Student: How does a small protein grip a surface that mixes an exposed strand, aromatic rings, polar helices and acidic side chains? The binder must cover the greasy parts while compensating polar groups for the water they lose. The target is an acyl-CoA thioesterase from Flavobacteriaceae, possibly one domain of it, and the design is a 94-residue minibinder.

Target: MNFKKTFEFSVTVTKDDLDEFNHVNNIRYIQWIQDIAKAHWQQIATEDIYNSYFWVVRKHIVDYKASAHLYDEVKITTKFMDAQGATAKSIIEMHNNSTQKIILKAETTWCLMATHTKRPTRVTKEIDAILN

Starting design: RDPRKGAQAFVPFPFNISVAVYRDGLAAIYAGEFGRPDMRVVAVIPYEKNRRREVRLPDGFSVATALDERNRLTVTLTDPKGRRYRKSPPLEER

A model of the two together, with the target as the first chain:
Amino acid sequence: MNFKKTFEFSVTVTKDDLDEFNHVNNIRYIQWIQDIAKAHWQQIATEDIYNSYFWVVRKHIVDYKASAHLYDEVKITTKFMDAQGATAKSIIEMHNNSTQKIILKAETTWCLMATHTKRPTRVTKEIDAILN
Amino acid sequence: RDPRKGAQAFVPFPFNISVAVYRDGLAAIYAGEFGRPDMRVVAVIPYEKNRRREVRLPDGFSVATALDERNRLTVTLTDPKGRRYRKSPPLEER
């Protein structure tokens, strides 16, 4: 059994990511959290599960540790935590890829939704196994 | 049809763009939302040792492959604003 706990990619900072102080805009990091979560789900879900369920965000807790700047390469990693009821949490870290310094840590709470009802649904053992 | 079937690696990116990497040295670039019937191949590019290959896609996107001497493949999506998304998927040994 292969264990797939984490997913990662990197992203290069461009001018439109910056605020007026030439640091990455704090809202941009939240967009990147959502981008990597969608990519991670596309990597691990079967086609049937992807079409039968979707996740909606309930909560982001973001701890901004350091700034990122133009042309930095930001390595973004995510993993799902064990699910409880209809929710699961993901842990996200962002590091400067050159210096390995932490930029951000986040915890995002997701609610699993059934596509056909549009209502919250329990994370089954099958879905929980995909998240591990 | 699942684009991951038959590929040695699958690299999803934002913007409903993804890349399937095959053992024969080709990478297929898919456009369209995963799991939808209109998801389709829009380009195929090679990946070759010590070479970078790039293809332009509509709307200012591009995808590149770069394979180094240690057999590490890097796949890069560049968006219309020049933002690059990179992943180095594990490749099967052979």

Tutor: All the structures and binding effects here come from computation, not measurement. Each round mutates the best design so far and is compared with it.

Student: What does N16A+R86H do in the first round?

Tutor: It is predicted to weaken binding greatly. The binder's loop residue Asn16 only grazes target Lys38, while its Arg86, on strand 8, pairs backbones with target Ser10 and forms a salt bridge with target Glu73. The shorter, mostly neutral histidine may lose that bridge, but the variant has no reliable pose, and neither mutation is tested alone.

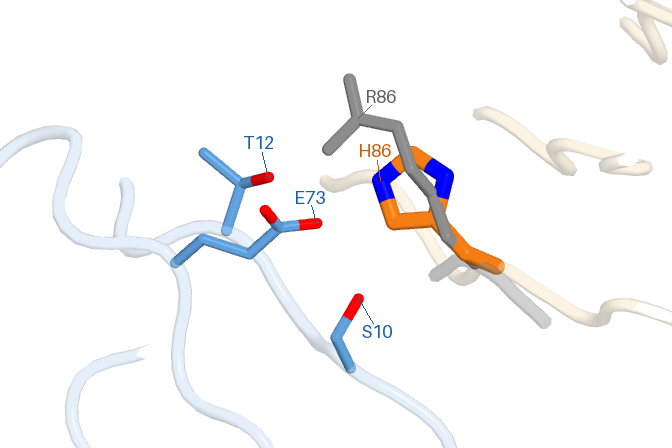
R86H laid onto the earlier pose, with the old side chain gray, the new one orange, and target Ser10, Thr12 and Glu73 blue. Each close-up shows one of several predicted models, with close polar atoms joined by dashes; the description keeps to bonds found in a majority of the models.

Student: And R4Y+Y85G?

Tutor: This pair is predicted to be very harmful. The binder's Arg4 reaches from a loop to hydrogen-bond with the target backbone at Gln42, Gln43 and Ala45, and its Tyr85, on strand 8, rests against target Phe9 and Val11. No dependable pose emerges, but glycine offers no side chain for packing and may also loosen the strand.

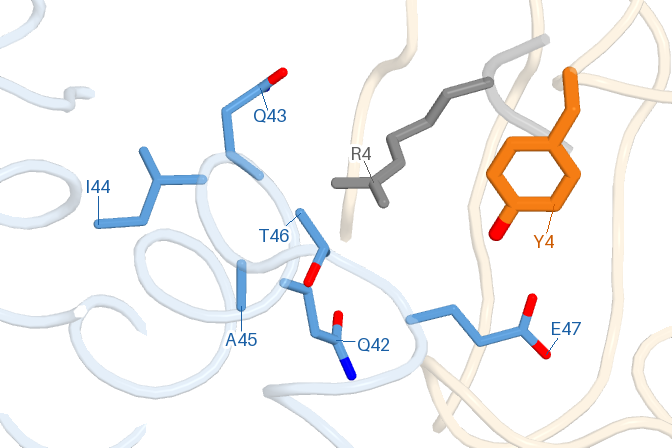
R4Y laid onto the earlier pose, near target Gln42, Gln43 and Ala45.

Student: What about K87P alone?

Tutor: It is predicted to diminish binding sharply. Binder Lys87, on strand 8, lies against target Phe7 and hydrogen-bonds to the backbone of target Glu8. The variant cannot be placed with confidence. Proline lacks a backbone NH and fits strands poorly, so it probably distorts this stretch.

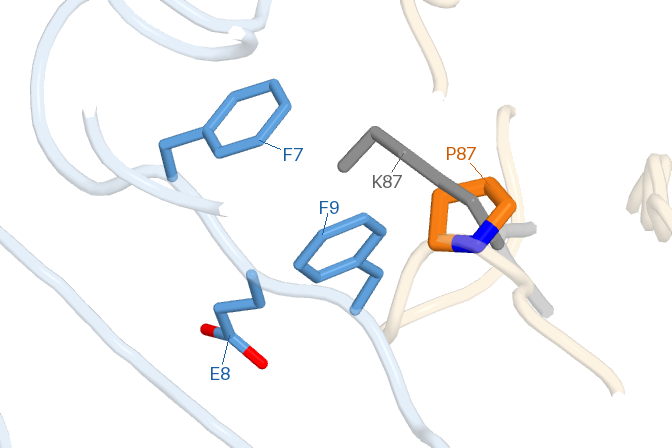
K87P beside target Phe7, Glu8 and Phe9.

Student: How does F13Y+Y85L fare?

Tutor: It is predicted to weaken binding severely, leaving no trustworthy pose. Binder Phe13, on strand 1, only brushes target Gln42, whereas binder Tyr85 covers target Phe9 and Val11. Leucine is hydrophobic but may be a poor substitute for a flat ring, although the new hydroxyl at 13 could also contribute.

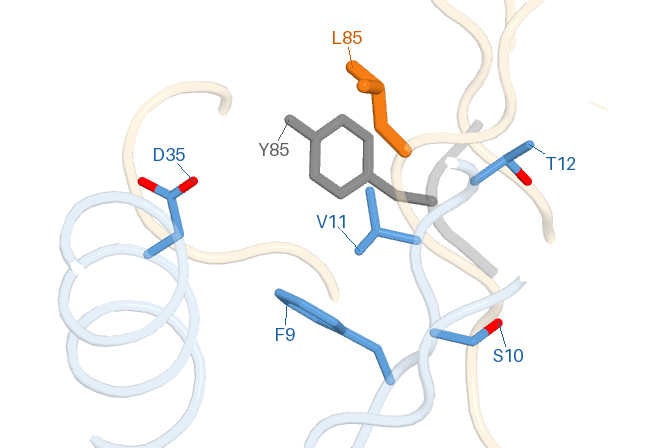
Y85L laid onto the earlier pose, near target Phe9, Val11 and Asp35.

Student: What happens with R4K+P12V?

Tutor: Together they are predicted to be very harmful. Binder Pro12, on strand 1, nestles among target Phe7, Ala39, Gln42 and Gln43. Branched valine may fit there less well, and lysine may not reproduce binder Arg4's hydrogen bonds to the target backbone. Without a credible pose, both remain guesses.

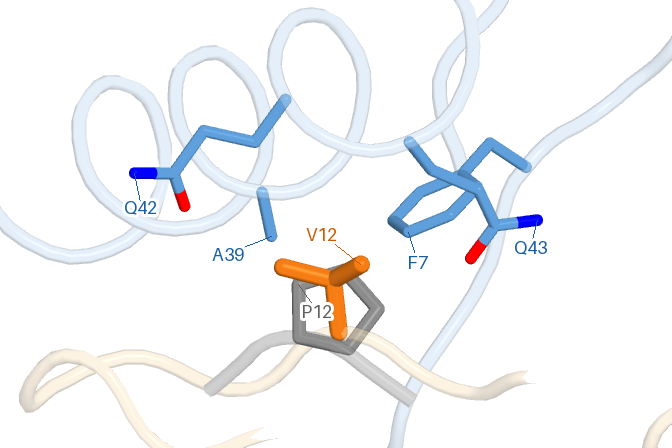
P12V among target Phe7, Ala39, Gln42 and Gln43.

Student: And P12W by itself?

Tutor: That mutation is predicted to diminish binding greatly, and here the loss belongs to binder position 12. The new placement is uncertain, but tryptophan is probably too bulky for the space proline fills beside target Phe7 and Ala39. It also gives up proline's backbone rigidity.

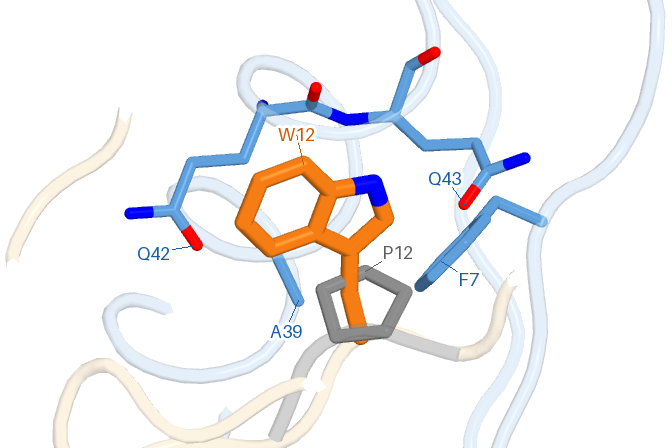
P12W with target Phe7, Ala39, Gln42 and Gln43.

Student: What does K87Q do?

Tutor: It is predicted to strengthen binding, and it replaces the starting sequence as the best design so far. Binder Gln87 loses lysine's hydrogen bond to target Glu8 but lies against target Phe9 as well as Phe7. A neutral amide may suit this aromatic patch better than a charge, without disturbing the strand as proline would.

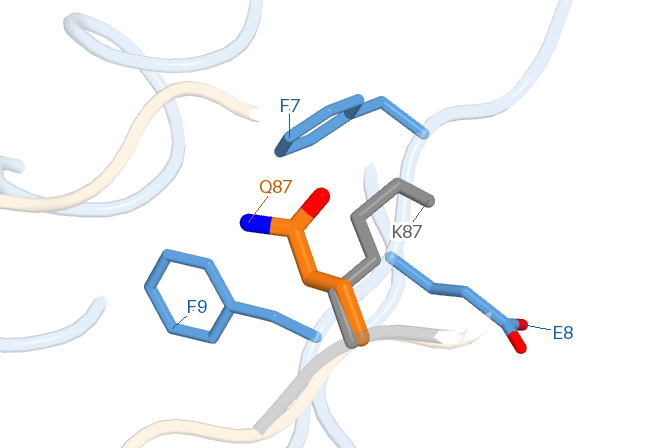
K87Q beside target Phe7, Glu8 and Phe9.

Student: With that carried forward, what about F34L+R83Y?

Tutor: The pair is predicted to weaken binding greatly. The binder's loop residue Phe34 leans on target Gln42 and Tyr50. Its Arg83, on strand 8, touches target Val11, hydrogen-bonds to target Thr14 and forms salt bridges with target Asp16 and Asp17, though it sits near the target's positive Arg28. No reliable pose results, and lost aromatic packing or lost polar bonds could be responsible.

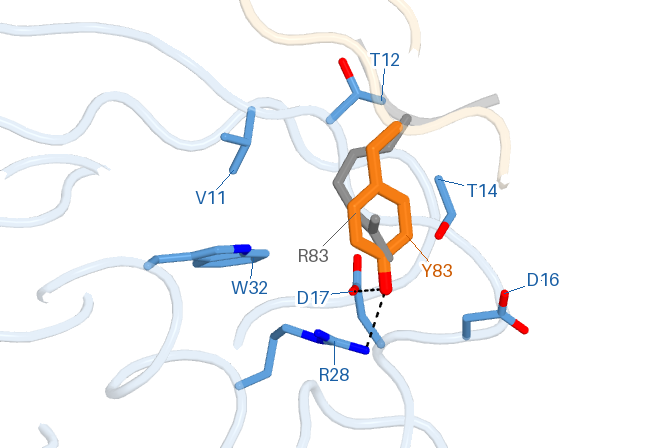
R83Y near target Val11, Thr14, Asp16, Asp17 and Arg28.

Student: And R4W+F34E?

Tutor: This is predicted to be very harmful. Binder Trp4 makes no lasting contact where arginine bonds to the target backbone. Binder Glu34 trades the ring's packing against target Gln42 and Tyr50 for a salt bridge with target Lys38, which apparently does not repay the losses.

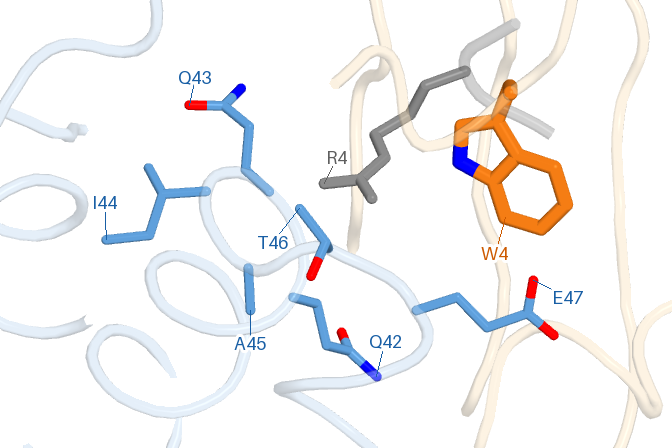
R4W near target Gln42, Gln43 and Ala45.

Student: How about P12K+R83K?

Tutor: These mutations are predicted to diminish binding steeply, with no convincing pose. Lysine at binder position 12 brings a charge to proline's place by target Phe7 and Ala39. At 83 it keeps the charge but may miss arginine's bonding geometry with target Thr14, Asp16 and Asp17.

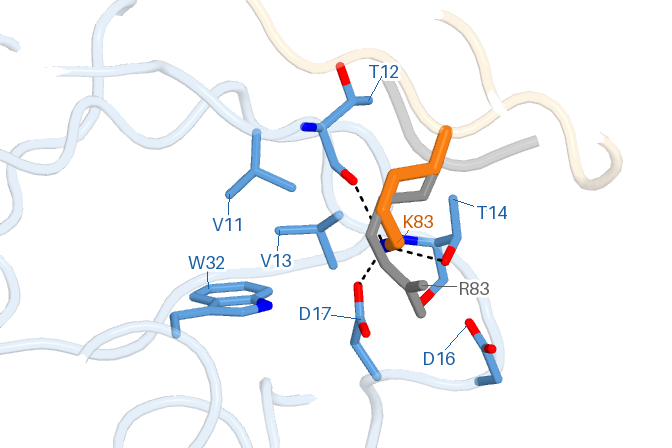
R83K near target Val11, Thr14, Asp16 and Asp17.

Student: What comes of A9Q+V44R?

Tutor: It is predicted to boost binding, so both mutations join K87Q. Binder positions 9 and 44, on strands 1 and 4, make no persistent target contact before or after. Elsewhere, binder Phe34 gains packing against target Glu47, but the contacts do not really explain the improvement.

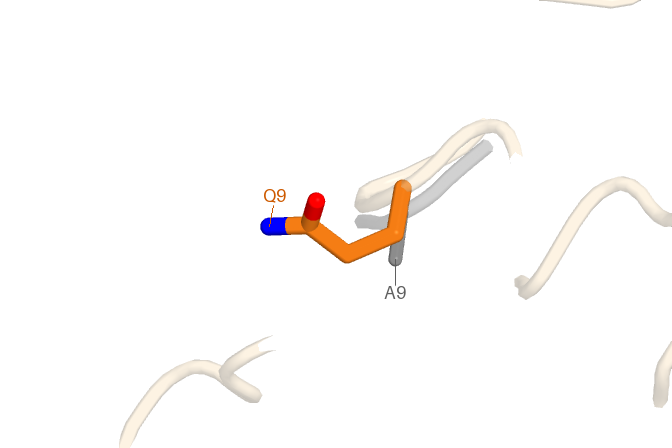
A9Q, with no target residue close enough to be drawn.

Student: And R1M+S18E?

Tutor: That pair is predicted to weaken binding and is dropped. Met1, in the binder's opening loop, loses arginine's faint contact with target Glu47. Its Glu18, on strand 2, hydrogen-bonds to target Gln42, where serine has no stable contact. Binder Phe34 gains packing with target Thr46, but binder Arg4 loses its bond to the backbone of target Gln43. Making the binder more negative near an acidic surface may also cost something.

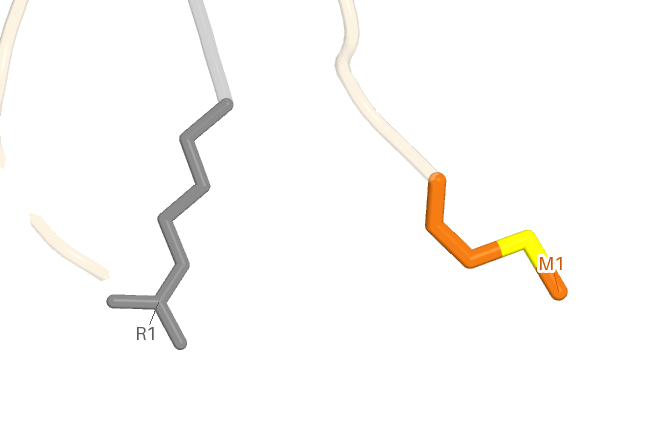
R1M with the old binder laid onto the new pose and no target residue close enough to be drawn.

Student: What does F34R+R83F do?

Tutor: It is predicted to be very harmful. Binder Arg34 still touches target Tyr50 and bonds to the target backbone at Gln42 and Ala45. Binder Phe83 spreads over a target patch including Val11, Val13 and Trp32, but loses arginine's hydrogen bond and salt bridges. The binder's Gly35 and Arg84 also lose hydrogen bonds to target Asn51 and Thr12, and its Gln87 leaves target Phe7. Broader packing seems not to make up for these losses.

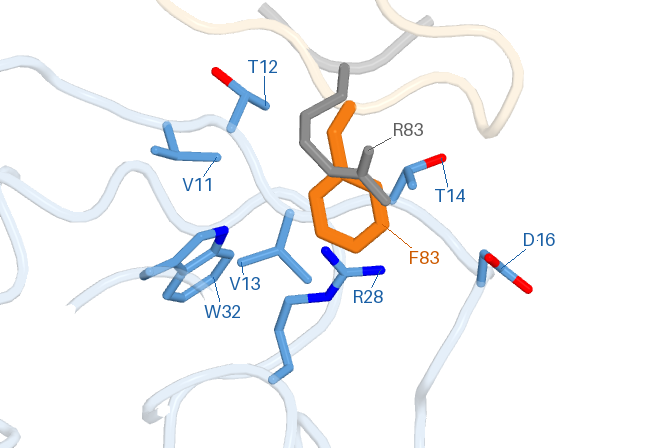
R83F among target Val11, Val13, Thr14, Asp16, Arg28 and Trp32.

Student: What about P12Q+R86Y?

Tutor: The combination is predicted to diminish binding greatly. Binder Gln12 hydrogen-bonds to target Gln42 and Gln43 but loses proline's contact with target Phe7, which binder Gln87 also leaves. Binder Tyr86 keeps the backbone pairing with target Ser10 and replaces the salt bridge with hydrogen bonds to target Glu73 and Asn97. Uncovering the ring and losing the charge pair may outweigh the new bonds.

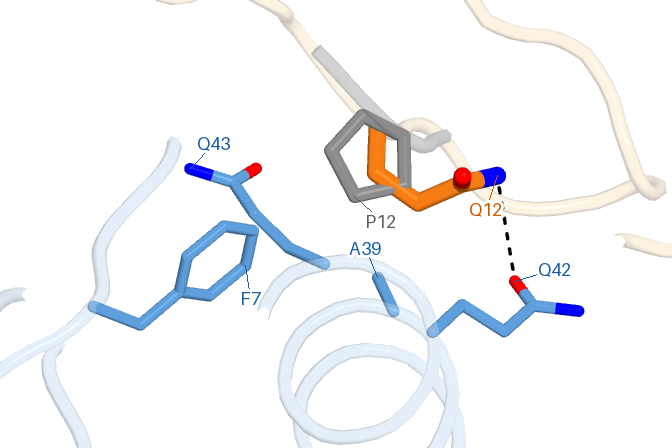
P12Q among target Phe7, Ala39, Gln42 and Gln43.

Student: And M39Y+R83H?

Tutor: This pair is predicted to be helpful, and both mutations enter the best design so far. Binder His83 gives up arginine's salt bridges but stays against target Val11 and hydrogen-bonds to target Thr14 and Asp17, with no like charge beside target Arg28. Binder Glu33 gains a salt bridge with target Lys38 and a hydrogen bond to target Tyr50, while binder Pro12 and Phe34 leave target Gln42. Keeping polar bonds without repulsion is a plausible benefit. The binder's loop position 39 has no lasting target contact either way, but it could help indirectly.

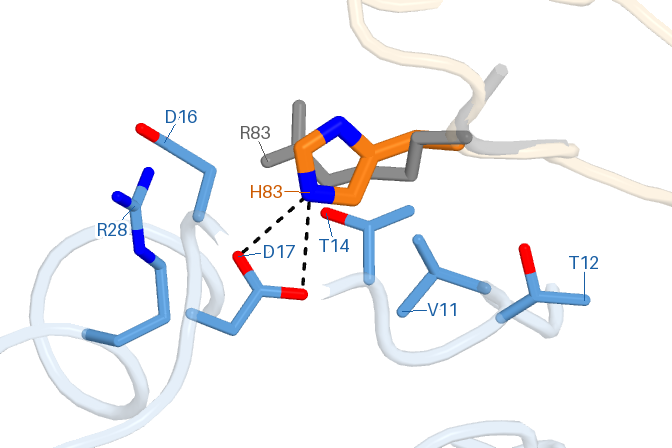
R83H near target Val11, Thr14, Asp17 and Arg28.

Student: How does P12K+H83Y fare?

Tutor: It is predicted to weaken binding greatly, and the binder sits differently. Its Lys12 hydrogen-bonds to target Gln43 but lacks proline's packing with target Phe7 and Ala39. Its Tyr83 leaves target Thr14 and Asp17, lies against target Phe9, Val11 and Trp32, and bonds to target Asp35. Either mutation could drive the shift.

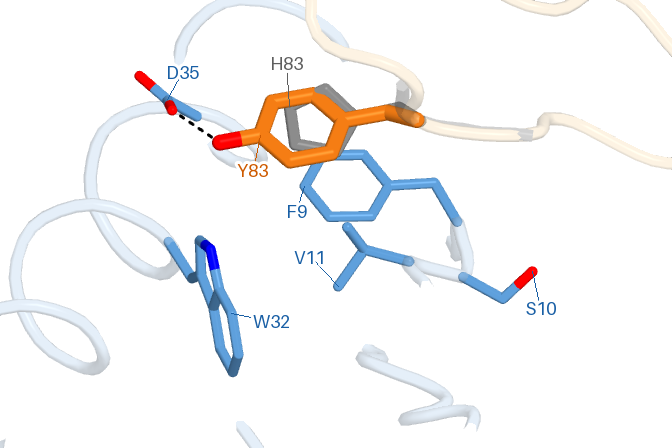
H83Y with the old binder laid onto the new pose, near target Phe9, Val11, Trp32 and Asp35.

Student: What about G82H+H83Q?

Tutor: It is predicted to be harmless, with binding about the same, and is not carried forward. Position 82, on the binder's strand 8, only skims the target with either residue. Binder Gln83 stays against target Val11 and Thr14 and hydrogen-bonds to target Asp17 and the target backbone at Thr12. Binder Lys81 loses packing with target Asp16, and binder Arg84 loses a hydrogen bond to target Thr12. Glutamine seems able to do much of histidine's job.

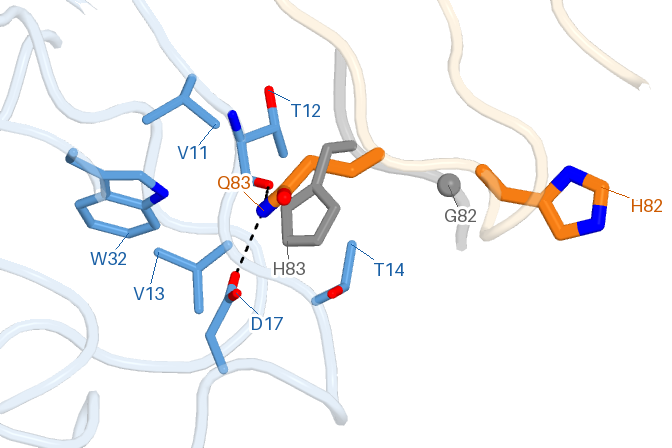
G82H+H83Q near target Val11, Thr12, Thr14 and Asp17.

Student: Which design is best overall?

Tutor: The one carrying A9Q+M39Y+V44R+R83H+K87Q. It is predicted to bind far better than the start, and its interface is modelled with confidence.

Final design: RDPRKGAQQFVPFPFNISVAVYRDGLAAIYAGEFGRPDYRVVARIPYEKNRRREVRLPDGFSVATALDERNRLTVTLTDPKGHRYRQSPPLEER

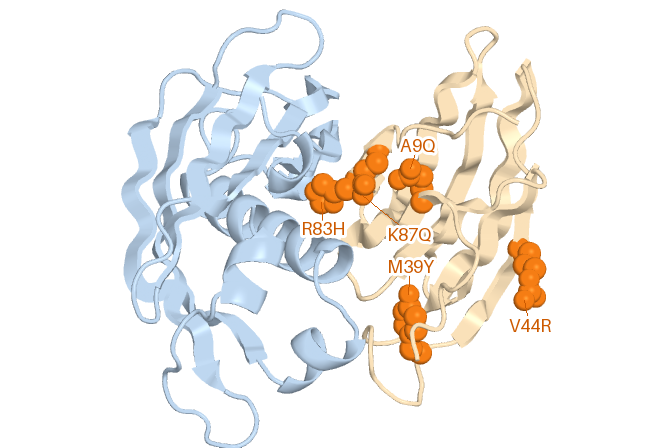
The whole final complex, with the target pale blue, the binder pale orange and the side chains that differ from the start as orange spheres.

Student: So what does this target want from a binder?

Tutor: The predictions favor an intact strand whose Arg84 and Arg86 pair backbones with target Thr12 and Ser10. Along it, they favor a neutral hydrogen-bonding residue at 83, histidine or glutamine, facing target Thr14 and Asp17. Binder Tyr85 and Gln87 cover the target's Phe7, Phe9 and Val11, while positive side chains at binder positions 81 and 86 meet target Asp16 and Glu73.

Against the helices, they favor compact Pro12 on the binder, flanked by its Phe10 at target Gln43 and its Pro14 at target Phe9 and Asp35. In a binder loop, Glu33 pairs with target Lys38, aromatic Phe34 rests on target Tyr50, and Gly35 bonds to target Asn51.

They most clearly disfavor proline at binder position 87 and tryptophan at 12. Other replacements of Pro12, tyrosine, phenylalanine or lysine at 83, and the changes tried at 4, 34, 85 and 86 also fare poorly, but only as parts of pairs, so their individual costs remain uncertain.